A minibinder against a hemerythrin-like domain-containing protein from Nitrospirota

The surface covered on this hemerythrin-like domain-containing protein from Nitrospirota is mostly helical, with a leucine-rich patch bordered by polar and charged side chains. A 66-residue minibinder meets it mainly through its first and third helices. All structures here are computer models, and every effect on binding is predicted from them rather than measured.

Target sequence: MEYQGRVKTHLSKLSRALLRLHKALLDDERQSYERVHGRIASSGALLQLVLGDSSFAWLRPLSQLTAKLDELDESKEPEASAQITAVLASIRTLLTPMEEGEGFGRRYYSALQREPDVVLAHTEVKALLGRLPGQKESVR

Starting binder sequence: MTKLEMLKRLLRNLVHIIGVTVLEPGAKDELAEVMEENEKVLDSADTPDEAYKKVADFFDEKYPIN

A model of the two together, with the target as the first chain:
């Protein structure tokens, strides 16, 4: 009862923190996009670019995992607990900055070097992940 | 989760993110109203293409360019 209620409270906090991280990353990519292509004319145009433009496509895995976490957090199905564990593992893997490569990790590393708001949101997400089940043992 | 249901959750989250960006800090009642209206827009969509278009149109109407 209290244990499961505590996990649900932490999942809701994690979902909110993931949205803040997503926003920081989207704002960073928007600024880079506008430097090259000019001002994005409206919030609807921004939404369409985020959904369809290759410049923003690297954010999609974060968008999808966050949506899946929200679904599982709302679910009452018995299997949801195992699926939550799997989604948390996927989030932990995704949010591993990679100095090299072509995927999310490289773009994420670059954003962390460029934007204080991304660093703050990253730190919050990592702290919340550390309090949830399935966190790999930290040496330090 | 179906493709349409996953897309609707993704769009809900993106509208939230963009709504927080364009609204004043602390405008929780206004954000809640936007999110409630977006839910009605999402509920009215029966295909992924319809969901994309309706949400984009809703957001453009709510936050138009000058």
């Amino acid at each position: 009862m209290e244990y499961q209620g505590r996990v649900k409270t932490h999942l809701s906090k994690l979902s909110r923190a993931l949205l803040r991280l997503h926003k920081a990353l989207l704002d960073d990519e928007r600024q880079s996009y506008e430097r090259v292509h000019g001002r994005i004319a409206s919030s609807g145009a921004l939404l369409q670019l985020v959904l369809g433009d290759s410049s923003f496509a690297w954010l999609r895995p974060l968008s999808q995992l966050t949506a899946k976490l929200d679904e599982l957090d709302e679910s009452k199905e018995p299997e949801a607990s195992a699926q939550i564990t799997a989604v948390l593992a996927s989030i932990r893997t995704l949010l591993t900055p990679m100095e090299e490569g072509e995927g999310f990790g490289r773009r994420y590393y670059s954003a962390l070097q460029r934007e204080p708001d991304v660093v703050l949101a990253h730190t919050e997400v990592k702290a919340l992940l550390g309090r949830l089940p399935g966190q790999k043992e930290s040496v330090r | 989760m179906t493709k349409l249901e996953m897309l609707k959750r993704l769009l809900r989250n993106l509208v939230h993110i963009i709504g927080v960006t364009v609204l004043e800090p602390g405008a929780k009642d206004e954000l809640a109203e936007v999110m409630e209206e977006n839910e009605k827009v999402l509920d009215s969509a029966d295909t992924p293409d319809e969901a994309y278009k309706k949400v984009a149109d809703f957001f453009d109407e709510k936050y138009p360019i000058n």

Each variant is made from the running best, initially the starting design, and compared with it. Mutations always refer to the binder.

1. R9H/I17V is predicted to be damaging. In the binder's first helix, R9 lies against target A67 and E71 and forms a salt bridge with E74, while I17 meets target L19, H22 and K23. The variant cannot be placed reliably, so lost charge and reach are only plausible causes. The starting design stays.

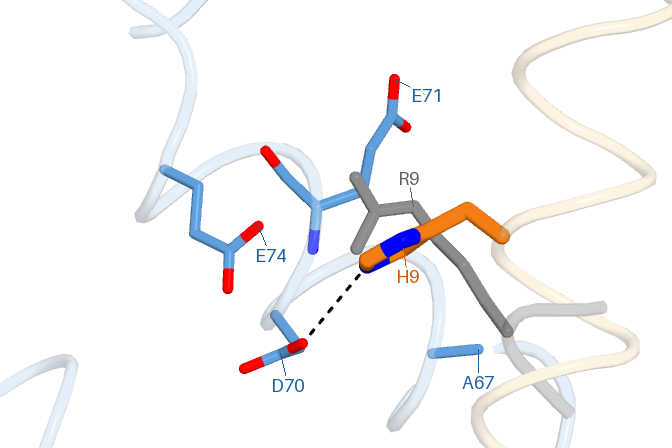
R9H near target A67, D70, E71 and E74, with the old side chain gray, the new one orange and target residues blue. Each close-up shows one of several predicted models, with close polar atoms joined by dashes; a bond that most other predictions lack is treated as absent in the text.

2. L11R is computed to be strongly unfavorable. Binder L11, also in the first helix, rests on target L51. No dependable arrangement emerges for the variant, but a charged arginine probably suits this nonpolar neighbor poorly. Leucine is retained.

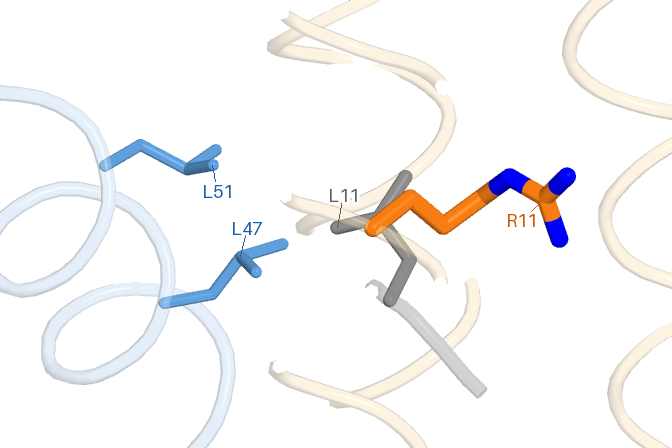
L11R with target L47 and L51.

3. For L14R/I17K, the predicted effect is severely damaging. Binder L14 normally nestles among target L47, V50 and L51, and I17 supplies further nonpolar contact. The new geometry is uncertain. Burying two positive charges would presumably be costly, though their shares cannot be separated, and neither is kept.

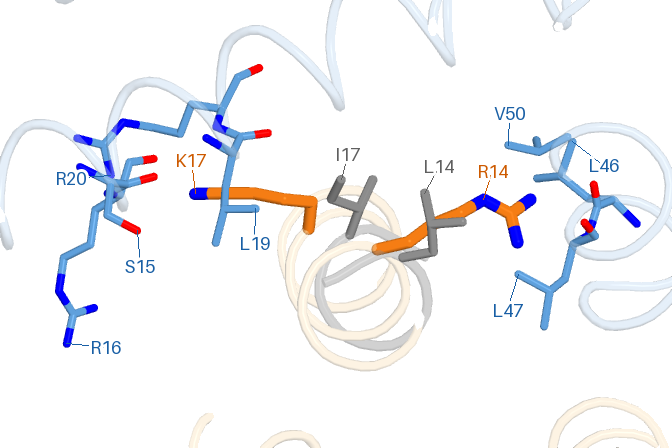
L14R/I17K laid onto the earlier design's pose, with target residues including L19, L46, L47 and V50.

4. R9M on its own is computed to be unfavorable and is set aside. Methionine resembles the long nonpolar stem of arginine but cannot form its salt bridge with target E74. Although the variant has no reliable placement, the result suggests that positive charge matters beside this acidic stretch.

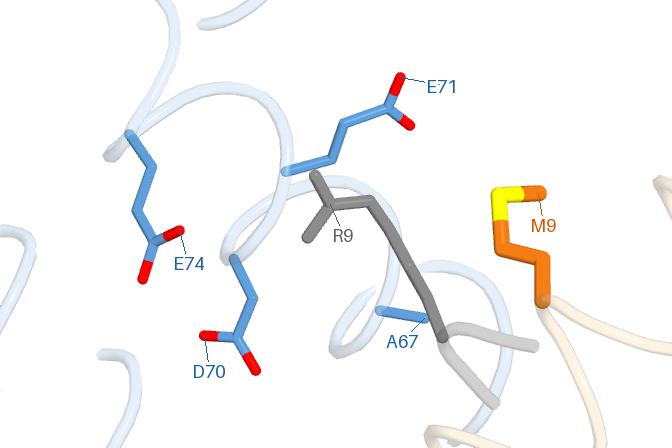
R9M beside target A67, D70, E71 and E74.

5. R9F/N13D is predicted to be damaging, and the starting design remains the running best. Binder N13 touches target L19 and hydrogen-bonds to D70. The variant's contacts are unresolved, but removing a positive charge and adding a negative one near target D70, E71 and E74 would be expected to worsen the electrostatic match.

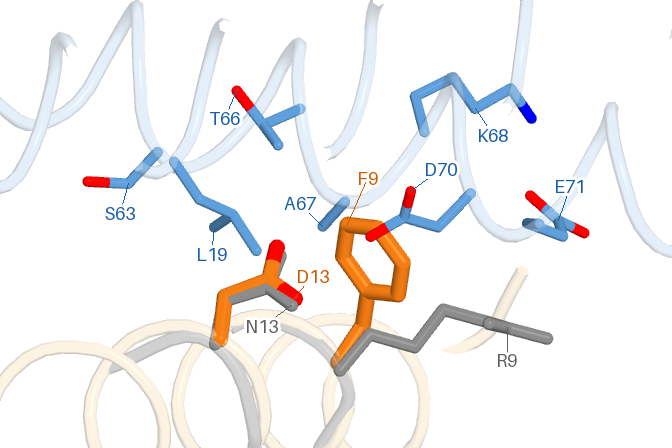
R9F/N13D superimposed on the earlier design's pose, with target residues including L19, A67, D70 and E71.

6. T21S/F59V is predicted to be strongly advantageous and becomes the running best. Binder position 21 only grazes target K23 and D27 with either residue. In the third helix, V59 keeps the contact F59 made with target S43 and adds L47, while elsewhere binder M6 gains target Q64 and A67. The smaller valine may let the binder settle better, although neither mutation is tested alone.

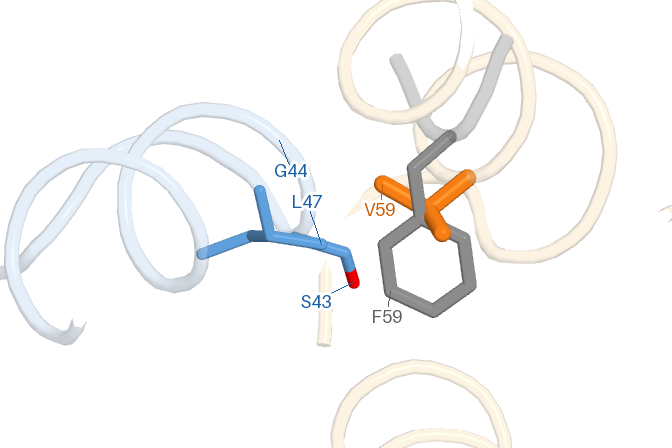
F59V with target S43, G44 and L47.

7. D60Y is computed to be highly unfavorable. Binder D60, in the third helix, hydrogen-bonds to target S42 and the backbone of G44. Tyrosine spreads over target S42, G44, A45 and Q48 but makes neither bond. The added surface apparently cannot replace well-placed polar interactions at the start of a target helix, and aspartate stays.

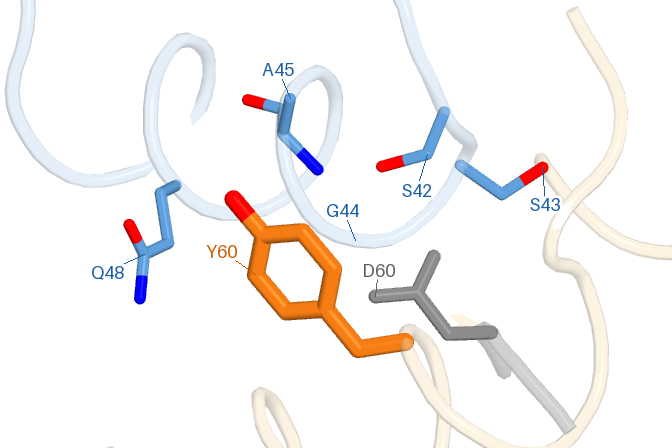
D60Y among target S42, S43, G44, A45 and Q48.

8. The pair L11F/L14F is predicted to be very damaging and is dropped. Binder F11 touches target L47 and L51, as leucine does in the running best. F14 keeps target L47 but trades V50 and L51 for L46, which binder I18 no longer reaches. Hydrophobicity alone seems insufficient, as the rigid rings probably fit less well than leucines.

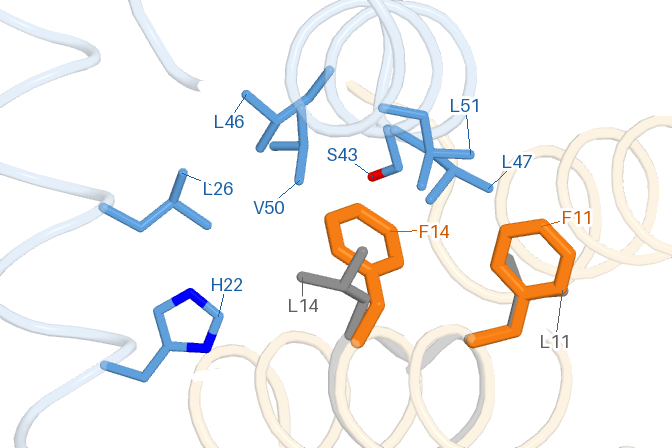
L11F/L14F with target residues including L46, L47, V50 and L51.

9. L14I/I17L is computed to be strongly unfavorable. Binder position 14 loses target L51, while position 17 adds target L19 and L26 to H22 and K23. Farther away, binder M1 and M6 lose target K68 and Q64, respectively. Both mutations merely move a side-chain branch, so precise shape appears to matter at one or both sites. Neither is carried forward.

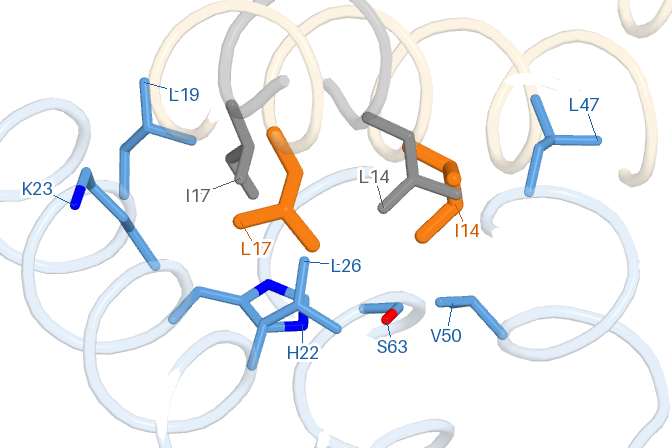
L14I/I17L with target residues including L19, H22, K23, L26, L47 and V50.

10. L10I is computed to be favorable and joins the running best. This first-helix residue keeps target S63 and exchanges L51 for Q64. Binder S21 gains a hydrogen bond to target D27, and binder Y52 and Y63 reach target L47 and S43, respectively, although some other nonpolar contacts lapse. The benefit may come from a small adjustment across the interface.

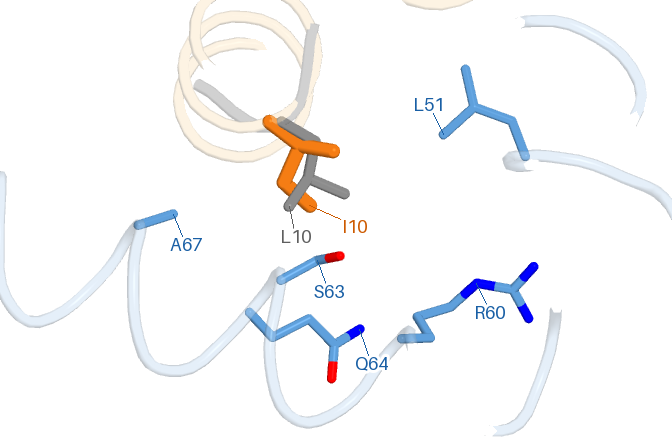
L10I near target L51, R60, S63, Q64 and A67.

11. M6E/I18F is predicted to be severely damaging and is not kept. Binder M6 touches target A67, whereas glutamate finds no lasting partner. F18 retains the contacts of I18 with target L46 and L47 and adds L26 and S43, while the salt bridge of binder R9 moves from target E74 to E71. Crowding by the ring or negative charge near the acidic stretch could be responsible.

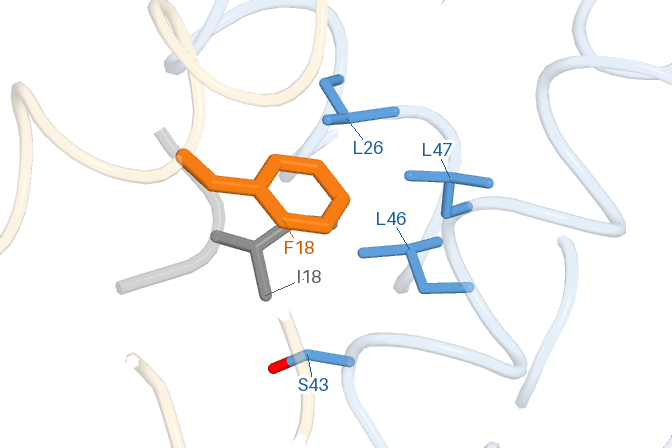
I18F with target L26, S43, L46 and L47.

12. With S21D/V55I, the computed result is highly unfavorable, leaving the running best unchanged. Binder D21 gains a salt bridge with target K23, but replaces serine's hydrogen bond to target D27 with a close approach of like charges. Binder position 55 loses its faint contact with target L47. Repulsion may outweigh the new bridge, or the larger isoleucine may disturb the binder's own packing.

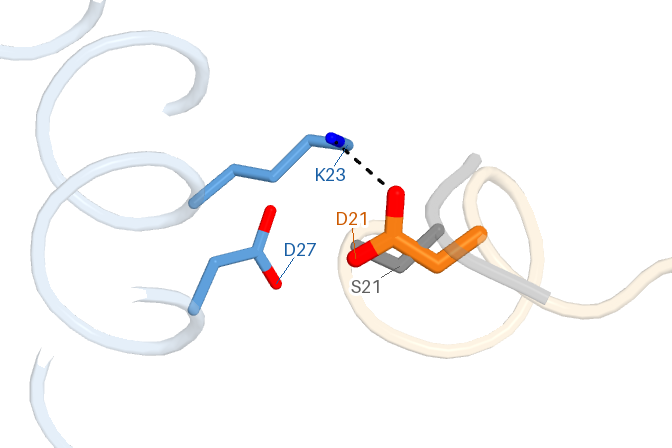
S21D beside target K23 and D27.

13. M1G/I10E is predicted to be tolerated, with essentially no change, and is not adopted. Binder G1 gives up methionine's packing against target K68 and E71 for a backbone hydrogen bond to E71. Binder E10 stays against target S63 and Q64, adding a salt bridge with R60 and a hydrogen bond to S63. These polar partners probably explain how a charge is accommodated here.

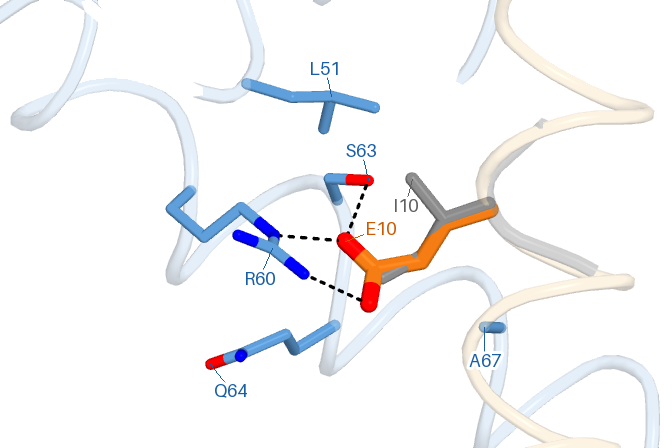
I10E with target L51, R60, S63, Q64 and A67.

14. I17L/A56L is computed to be neutral, so the running best stands. Binder L17 keeps target L19, H22 and K23 but loses L26. L56 rests against target G44, L47 and Q48, which alanine only skims, while binder Y52 loses target L47 and Q48. Gains and losses may cancel. The result also points tentatively to L14I as the larger liability in variant 9.

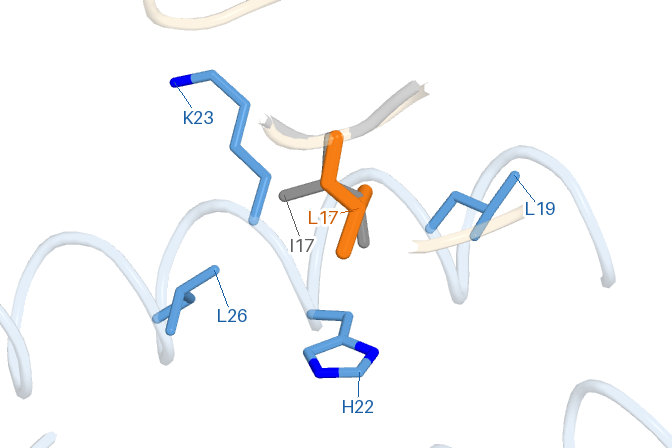
I17L near target L19, H22, K23 and L26.

15. H16Y/I18V is predicted to be very damaging and is discarded. Binder Y16 meets target L19 more fully than histidine does, but V18 loses isoleucine's contacts with target L46 and L47 and merely brushes S43. Withdrawal from the leucine patch is the likelier cause, though the pair does not isolate it.

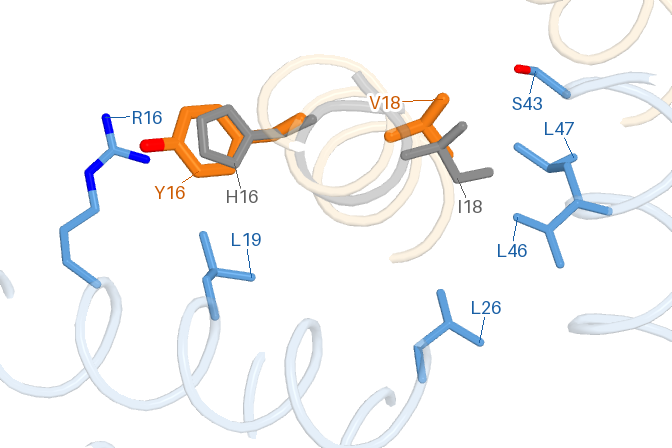
H16Y/I18V with target residues including L19, S43, L46 and L47.

16. V22T is predicted to be tolerated, without a gain that would carry it forward. Binder V22 lies just within reach of target R30 and S43, and threonine keeps only a glancing contact with S43. A similarly sized polar group apparently matters little at this margin.

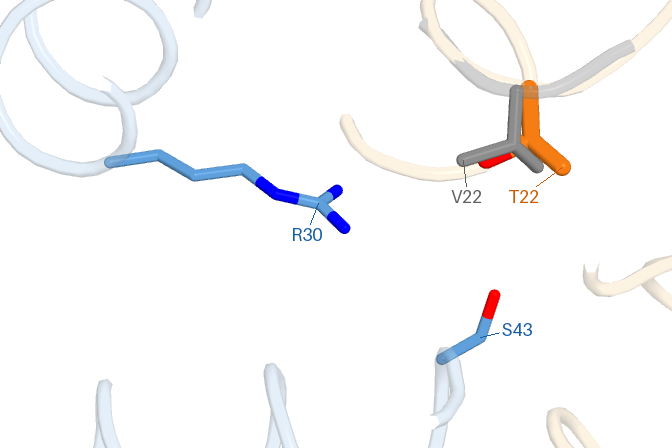
V22T beside target R30 and S43.

17. R9H/D60N is computed to be unfavorable and is not retained. Binder N60 preserves the hydrogen bonds to target S42 and the G44 backbone. H9 contacts target A67, D70 and E71, hydrogen-bonding to the last, but lacks the salt bridge with E74. That loss fits the earlier replacements of R9, although removing the charge of binder D60 may also contribute.

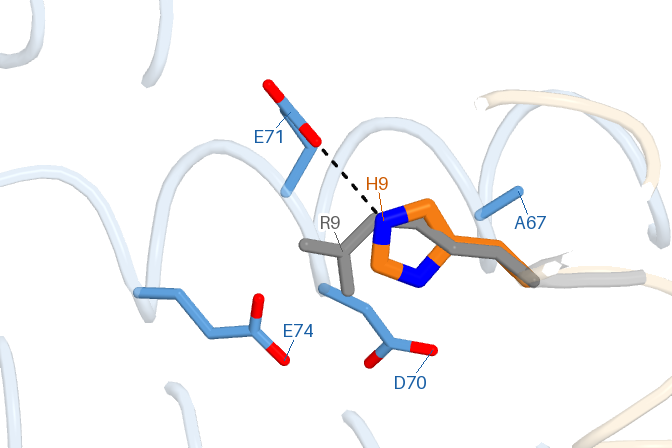
R9H with target A67, D70, E71 and E74.

18. L11Y/N13W is predicted to be strongly damaging. In the running best, which stays, binder L11 touches target L47, and N13 meets target L19 and hydrogen-bonds to D70. The variant yields no trustworthy complex. Two bulky aromatics may prevent the first helix from seating, and the asparagine's bond is probably lost.

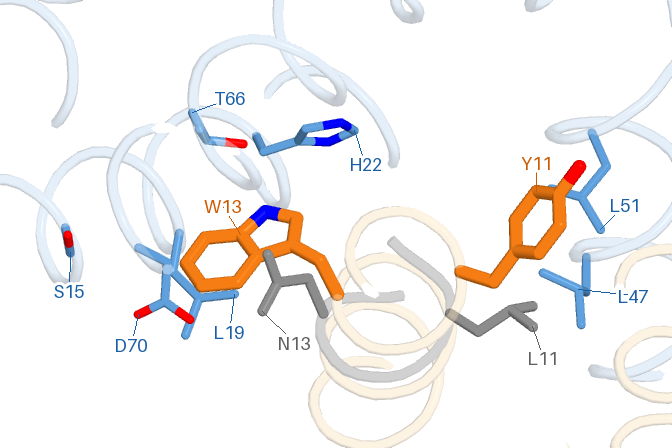
L11Y/N13W with target residues including L19, L47, L51 and D70.

19. Y52K/Y63L is predicted to be advantageous, and both mutations are kept. In the third helix, binder K52 retains target L51 but gives up L47 and Q48. In the following loop, L63 replaces tyrosine's packing against target S43 with a backbone hydrogen bond. Binder L11 regains target L51, while S21 loses its bond to target D27. Removing the rings may ease the fit, but the contacts do not single out a cause.

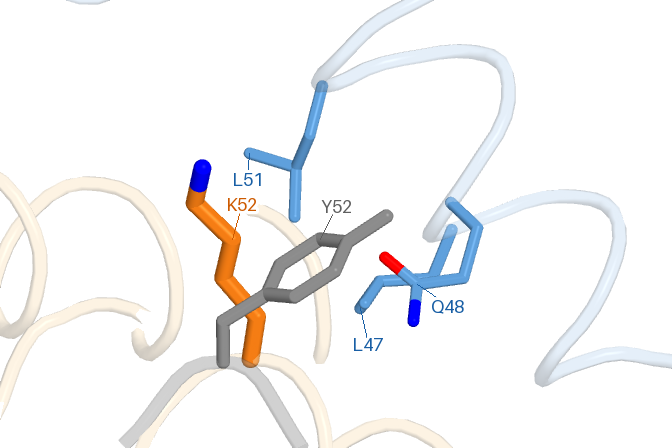
Y52K near target L47, Q48 and L51.

The best design overall is variant 19, which carries L10I/T21S/Y52K/F59V/Y63L. It is computed to be far more favorable than the start, and its interface is modelled with confidence.

Final binder sequence: MTKLEMLKRILRNLVHIIGVSVLEPGAKDELAEVMEENEKVLDSADTPDEAKKKVADFVDEKLPIN

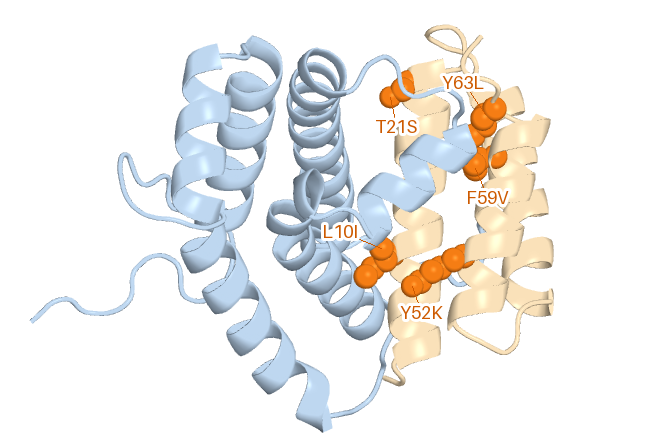
The whole final complex, with the target pale blue, the binder pale orange and side chains that differ from the start as orange spheres.

The predictions favor a binder that covers the target's leucine patch with closely fitted aliphatic side chains. Leucines at binder positions 11 and 14 and isoleucine at 18 together meet target L46, L47, V50 and L51. Isoleucine at 17, or apparently leucine, lies against target H22 and K23. Every variant that alters 11, 14 or 18 fares much worse, whether by charge, aromatic bulk, branching or shortening, though most of that evidence comes from paired mutations.

Around this center, the predictions favor specific polar partners: binder R9 for target E74, N13 for target D70, and D60 for target S42 and the G44 backbone. They also prefer isoleucine at binder position 10, S21 together with V59, and K52 together with L63. Binder positions 1, 10, 22 and 56 appear to allow some variety. The changes to avoid are those that bury charge against the target's leucines, place acids beside target D27 or D70, or trade fitted side chains and hydrogen bonds for large rings.